The starting design is a 126-residue nanobody, modelled against a NIN-like protein from Artemisia annua, or possibly one domain of it.

Target sequence: MQAKIENIMNHFVFEGIPASLQYWKNTSVGYYEWSLSVAGQPSISYNDNEGLKLYRKTCLSYGEVRNGDVLPDGQPDCFAGLAAETRVKHERTNSDPTQFLGQLVVPVFRYQGGQKVLDGVIELVTFYPKRSYASEFNQIKGLLQAENLHS

Starting design: EVQLLESGGGLVQPGGSLRLSCAASGFTVGDYVMSWVRQAPGKGPEWVSGIEANSGSTYYADSVQGRFTISRDNSKNTLYLQMNSLRAEDTAVYYCARIRLGTSSRGFPIVLIDSRGQGTLVTVSS

The two are predicted to dock like this:
């Protein structure tokens, strides 16, 4: 599984702004439970900067993030948790003038015994927010399908 | 006191050019990530361009790539946006913004606009 995620990241084409990809691995065994961690998981950066480095460092320092940990005083601080909870992709664009960092979170599924199992979440972080992440999402979906994974 | 003052907006025909300026005081523009953000009538804000602290590396939204150029003059403490080949969809209020790293209430890092000016209106109309 980790080799498939590494291959996806190595084939992803960044579009010229500072950005990073990282993988939140689900270690929970239940369908309605999830526990995510970036520790020991693949990541890649394009034109890395201090903001992206701080984001990665903070994600590592949180350890595991579980369902219940993302319930908001205003929103989950771990945006990957929203993708795990809802089992669909989410974007954070430039809709809030006080938040500038952009995000795309894509849940990754594998089939096990005919059931869709959450393996983890791919997170794209862009230092500058984009108006849409549709191109990046379509790219990730194609790369997942090539590895016999689903979103 | 941090202040940003945009100027250079106006009415221009499609295909025309404008140069926006942002005079900064209370800080050195070269020490911060600086950006141009625009807001068209009835729409949310849209990031246009950014220039990194110190290195001066520049980045652009896809919608303006190849037409707009961000630059700064550290001796005048001024940020610029050269806008060429203007289109009707470029009509907006343009804001100069200083960018800073911050944290959410739960300690996750976020990128903040910590200061911006009042904006300058660019209207592209025939």

Numbering runs sequentially along each chain and follows no antibody scheme. The binder's CDR3 loop lays L101, F108 and P109 along a helical stretch of the target, from E50 to Y62, while its V111 pairs backbones with target F100. Binder V33, W47 and Y59 gather around Y128 in a target loop. All the structures and changes in binding described here come from computation, and none from experiment. Each design is made from the best one so far, called the template, and compared with it.

What happens when G50Y and F108Y are made together?

Predicted affinity decreases sharply. In the template, G50 in CDR2 only grazes target Y128, while binder F108 rests on target T58, C59, Y62, D77 and C78. The variant cannot be placed reliably, so its contacts are unknown. A tyrosine may need more room than the glycine site offers, but this design cannot separate the two mutations.

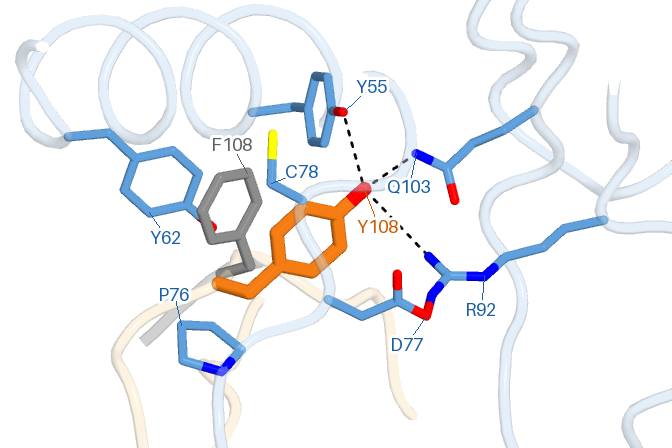
F108Y near target Y55, Y62, D77 and C78, with the old side chain gray, the new one orange and the target's residues blue. Here and below, any dashes link polar atoms that lie close in one sampled model; the text goes by what most predictions agree on, which may be fewer bonds.

How does V33W, in CDR1, compare?

It underperforms in silico. The small, branched valine sits against the rings of target F127 and Y128. No trustworthy pose emerges with tryptophan, whose double ring may be too bulky for that space.

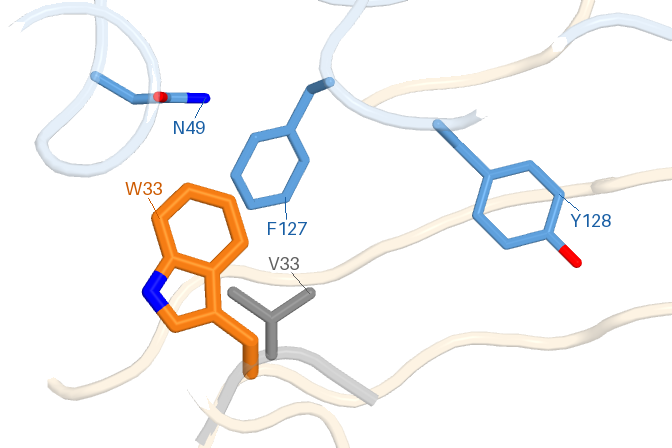
V33W beside target N49, F127 and Y128.

What do L101P and V111G do in CDR3?

Together they decrease predicted affinity. Binder L101 lies on target E50, G51 and L54, and binder V111 on the target's F100, L101 and F127. The variant's placement is uncertain. Both mutations trim nonpolar side chains, and proline stiffens a backbone while glycine loosens it, so lost packing or an altered loop shape could be responsible.

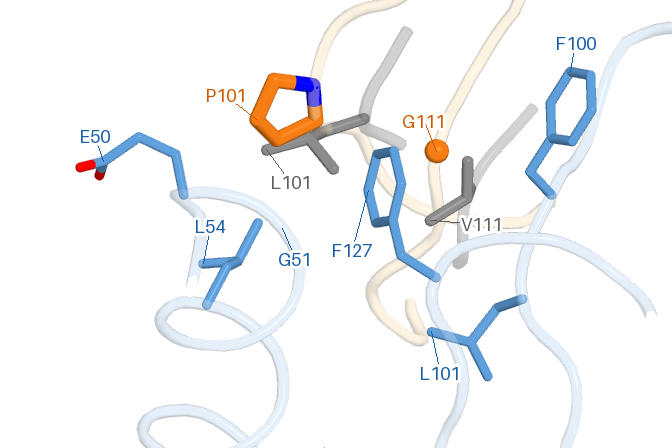
L101P and V111G with target E50, G51, L54, F100, L101 and F127.

And P109L combined with I113L?

This design underperforms in silico by a wide margin. Binder P109 nestles against target L54, Y55 and T58, whereas binder I113 hardly reaches target P97 and T98. With two CDR3 mutations and no dependable new pose, the contacts leave the loss unexplained.

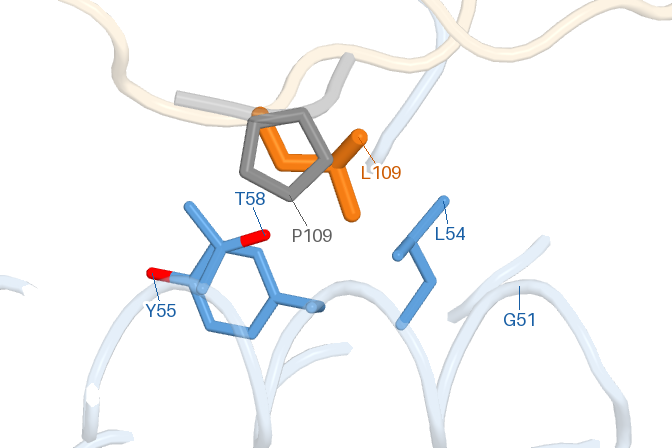
P109L among target G51, L54, Y55 and T58.

What comes of L112R?

Predicted affinity increases, and this design becomes the template. The CDR3 leucine only brushes target T98, but arginine packs against it. Next door, binder V111 gains a backbone hydrogen bond to target Q99, although binder F108 loses touch with target T58. Arginine shows no salt bridge here, so its advantage may lie in its longer reach toward this target loop.

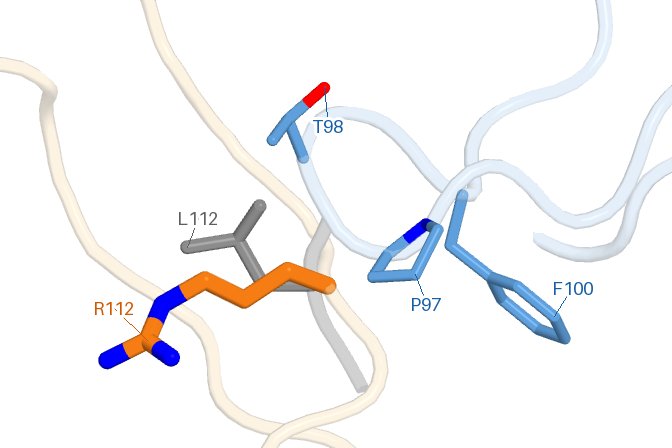
L112R next to target P97, T98 and F100.

How does V111W fare on that template?

It underperforms in silico. Tryptophan keeps the valine's backbone pairing with target F100 and its packing on target F100, L101 and F127, and it also reaches target G51. However, the backbone hydrogen bond to target Q99 disappears. Farther off, target R131 loses its packing with binder E46, along with a like-charge approach from binder K43. The large ring may fit only by nudging the binder out of place.

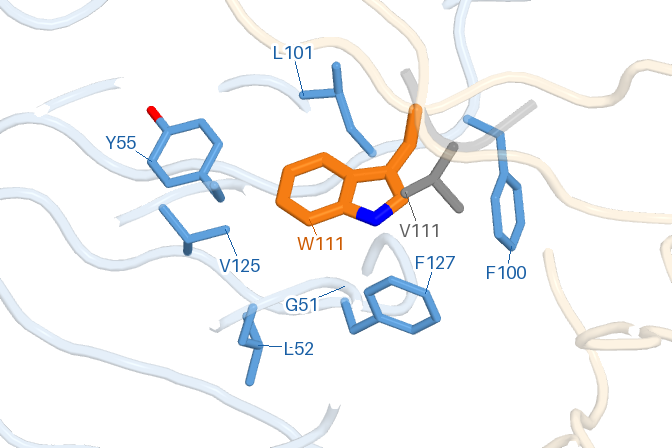
V111W surrounded by target G51, Y55, F100, L101 and F127.

What is the effect of E52V in CDR2?

The result is a large decrease in predicted affinity. The glutamate makes only glancing contact with target P18, N49, F127 and Y128, and the valine variant has no reliable pose. Such light contacts do not account for the size of the loss.

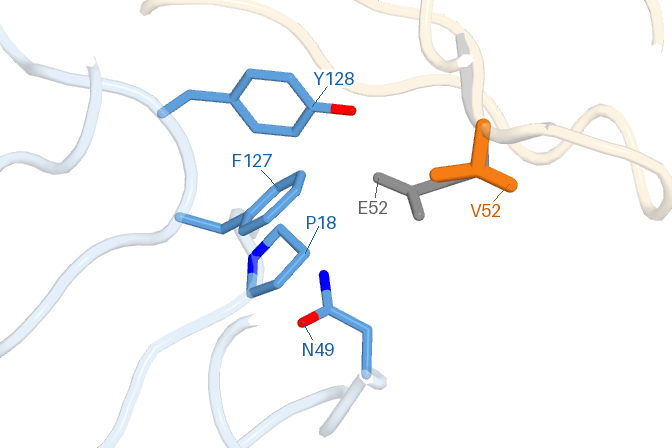
E52V laid onto the template's pose, with target P18, N49, F127 and Y128.

What about I110L together with V111K?

The pair underperforms heavily in silico. Binder I110 merely skims target T98 and Q99, while binder V111 sits among the target's hydrophobic F100, L101 and F127. The new contacts cannot be established. Burying lysine's charge in that patch is a plausible cost, though a contribution from I110L cannot be excluded.

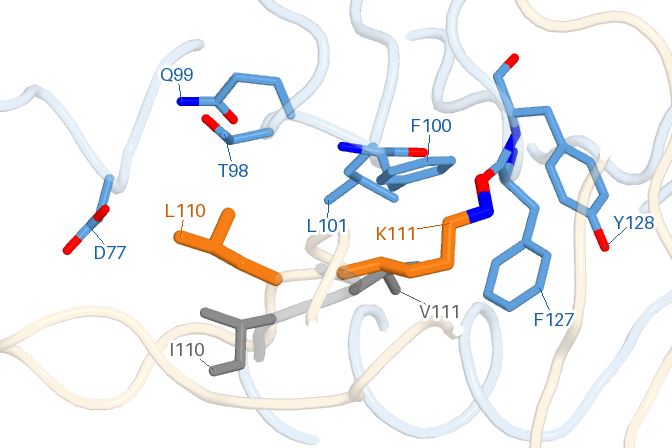
I110L and V111K near target T98, Q99, F100, L101 and F127.

How does the design respond to Y59V?

Its predicted affinity decreases steeply. This CDR2 tyrosine spans two target loops, touching I17 and P18 in one and Y128 in the other. The variant yields no convincing placement, and valine is probably too short to cover the same surface.

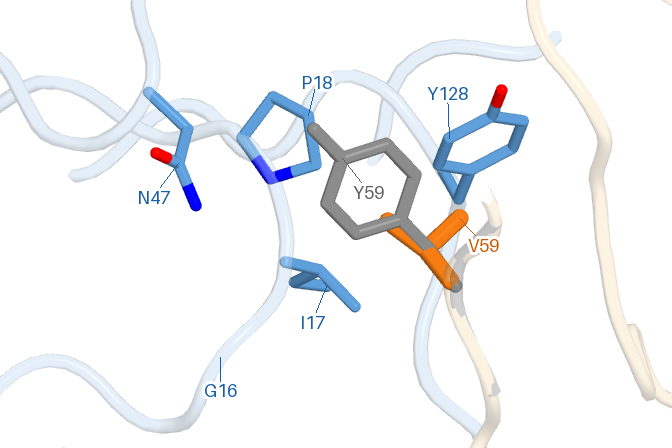
Y59V superimposed on the template's pose, with target G16, I17, P18, N47 and Y128.

What does E52Q do?

It underperforms greatly in silico. Where glutamate made only faint contact, glutamine presses on target N49 and E50, and the pose shifts. Binder W47 picks up target P18 and binder D62 hydrogen-bonds to the backbone of target G16, but binder V33 leaves target Y128 and binder E46 loses its salt bridge to target R131. Both valine and the similarly sized glutamine do poorly, which suggests that glutamate's charge helps set the binder's orientation.

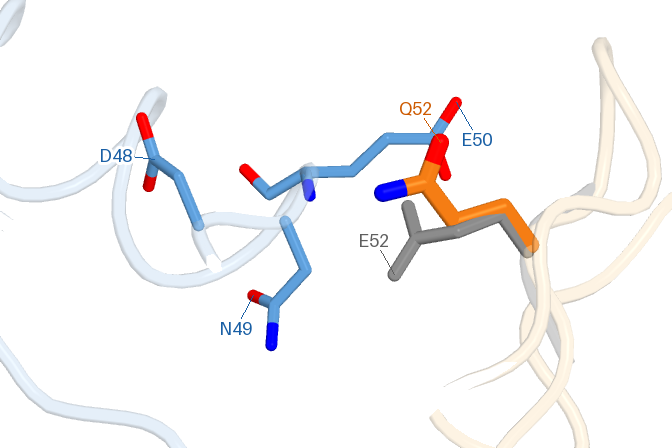
E52Q with target D48, N49 and E50, the old binder laid onto the new pose.

What follows from pairing F108Y with P109Y?

The design outperforms the template in silico, and both mutations are carried forward. Binder Y108 keeps the phenylalanine's contacts with target Y62 and D77 and exchanges target Y55 for P72. Binder Y109 covers target L54, Y55 and T58 as proline did, extends to target G51 and L101, and hydrogen-bonds to the G51 backbone, though proline's backbone bond to target Q99 is absent. Binder L101 trades target L54 for F127. A broad ring with a polar tip seems well suited to this helical face, but neither mutation can take the credit alone.

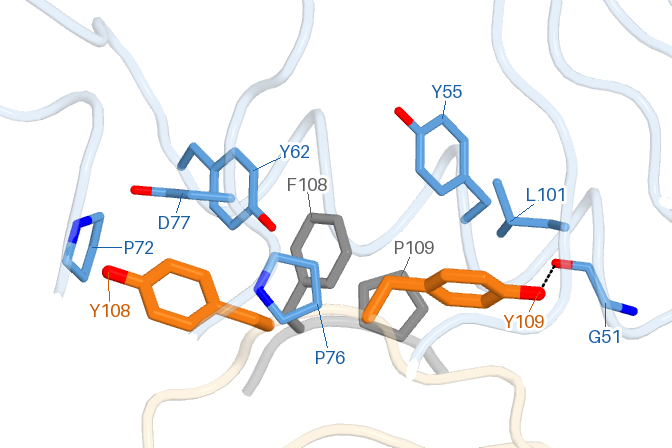
F108Y and P109Y with target G51, Y55, Y62, P72, D77 and L101.

Where does V33I plus Y109F stand?

Predicted affinity decreases. Binder I33 retains the valine's contact with target F127 but loses Y128. Binder F109 still lies on target L54, Y55, T58 and L101, but without the hydroxyl it neither touches target G51 nor bonds to its backbone. Either loss could explain the result.

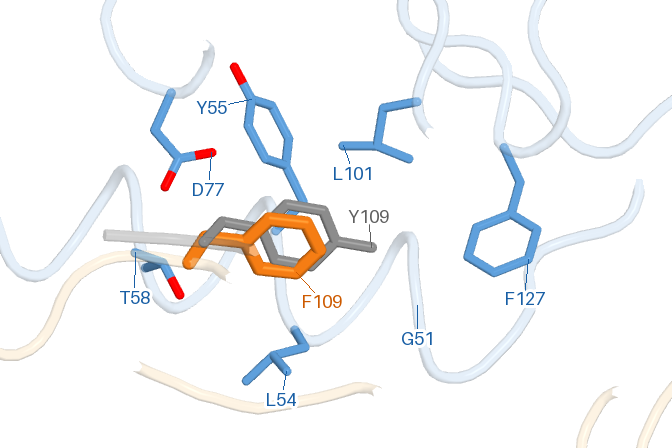
Y109F against target G51, L54, Y55, T58 and L101.

What changes with S35R in CDR1?

This design underperforms in silico. Serine scarcely meets target F100 and Y128, whereas arginine leans on Y128 and hydrogen-bonds to the backbones of target F100 and F127. Binder W47 also gains a backbone hydrogen bond to target N94. Yet binder W47 and I99 both lose target F100, and binder V33 loses target Y128. The added polar bonds apparently do not repay the disturbed hydrophobic packing.

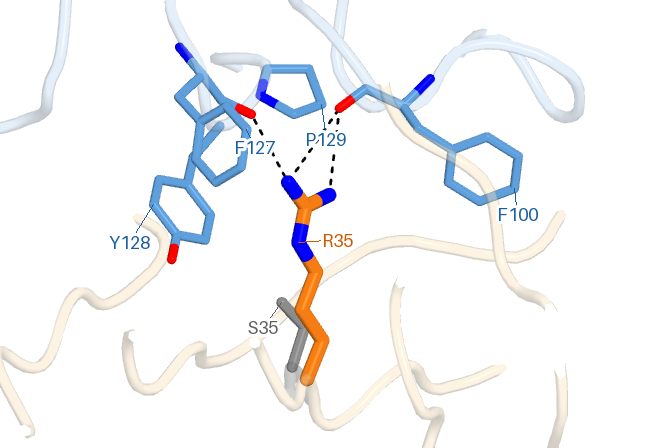
S35R beside target F100, F127, Y128 and P129.

How does the binder mutation L101F turn out?

Predicted affinity increases, making this the new template. Phenylalanine keeps the leucine's contacts with target E50, G51 and F127 and adds L54, so the ring appears to bridge the helix and the neighbouring loop more fully. Elsewhere, binder P45, E52 and Y59 gain packing on target S95, N49 and N47 respectively, while binder Y108 lets go of target P72.

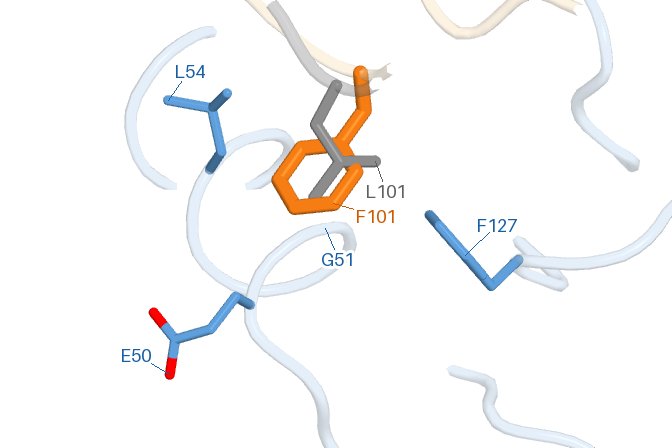
Binder L101F with target E50, G51, L54 and F127.

What does Y109I bring?

It brings a large decrease in predicted affinity. Isoleucine holds on to target L54 and T58 but gives up the tyrosine's packing on target G51, Y55 and L101, as well as the hydrogen bonds to G51 and Q99. Binder Y108 and V111 pick up target Q75 and F127 respectively, but binder V37 loses target F100 and binder E52 loses target N49. Hydrophobicity alone seems a poor substitute for tyrosine's length and hydroxyl.

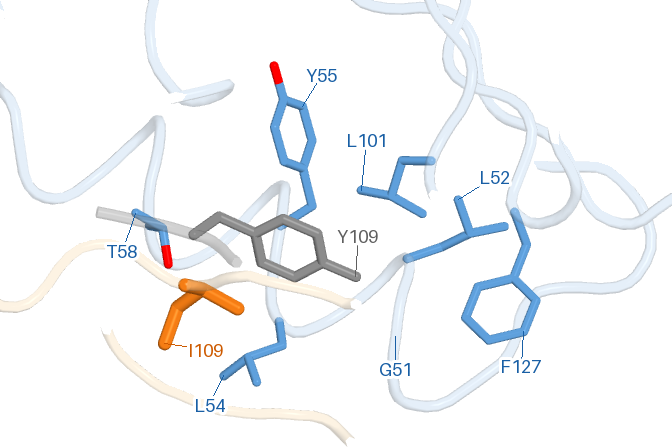
Y109I among target G51, L54, Y55, T58 and L101.

What happens with V111G by itself?

It underperforms severely in silico. Valine packs against target F100 and L101 while its backbone bonds to target Q99 and F100. The glycine variant cannot be positioned with confidence. Glycine could in principle make the same backbone bonds, so the side chain probably matters both for filling space and for keeping the backbone extended.

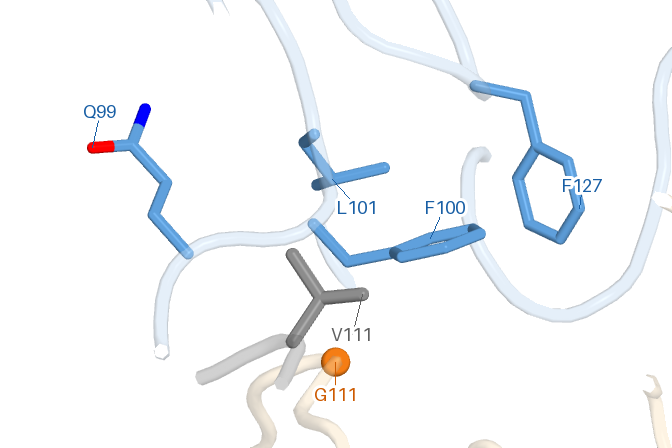
V111G near target Q99, F100, L101 and F127.

How does I99Y compare with the template?

Predicted affinity decreases markedly. The isoleucine, near the start of CDR3, rests on target F100, and no reliable pose shows where tyrosine would go. Other binder side chains already surround F100, which may leave little room for a larger ring with a polar end.

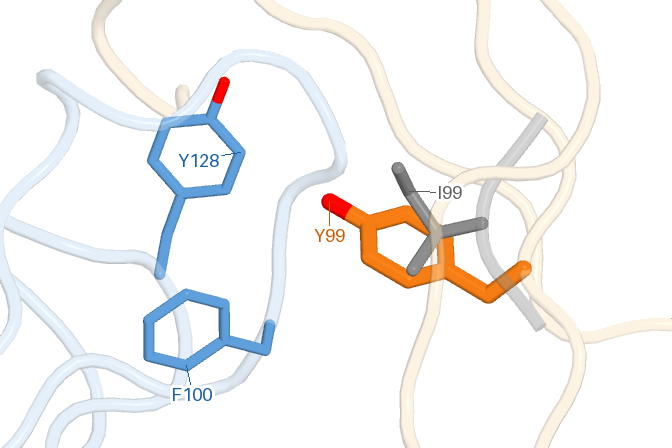
I99Y beside target F100 and Y128.

Which design ranks highest overall?

The one carrying L101F, F108Y, P109Y and L112R ranks first. It far outperforms the starting design in silico, and its interface is predicted with confidence.

Final design: EVQLLESGGGLVQPGGSLRLSCAASGFTVGDYVMSWVRQAPGKGPEWVSGIEANSGSTYYADSVQGRFTISRDNSKNTLYLQMNSLRAEDTAVYYCARIRFGTSSRGYYIVRIDSRGQGTLVTVSS

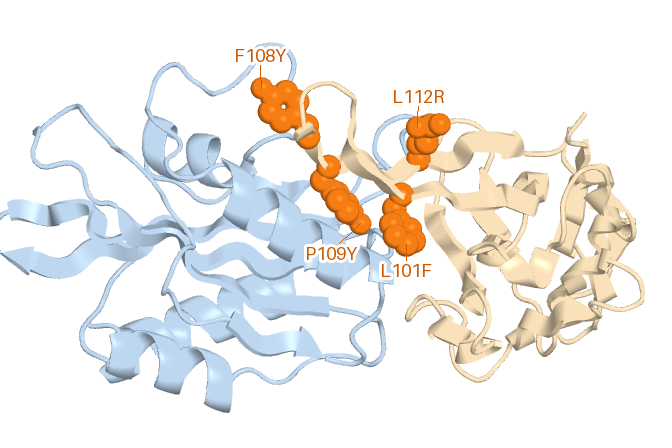
The whole final complex, with the target pale blue, the binder pale orange and the side chains changed by L101F, F108Y, P109Y and L112R as orange spheres.

What does this target want from a binder?

Along the target's helical face, the predictions favor aromatic side chains in CDR3. Binder F101 links target L54 and F127, and binder Y109 covers the helix while hydrogen-bonding to the backbone of target G51. Binder Y108 meets target Y62 and D77, although its own contribution is never isolated.

Along the target loop from P97 to L101, they favor backbone hydrogen bonds from binder V111 and I113, with a compact hydrophobic valine at 111 and a long arginine at 112. Binder V37, W47 and I99 supply nonpolar packing around target F100. Toward target Y128, the preference is for a small V33 and an aromatic Y59 on the binder, with glutamate kept at binder position 52, where it hydrogen-bonds to target N49.

The predictions argue against much larger side chains at binder positions 33, 35, 99 and 111, against glycine at 111, against neutral replacements at 52, and against short aliphatic side chains at 59 and 109. New contacts tend to be favored when the packing and backbone bonds around target F100 and Y128 stay largely intact.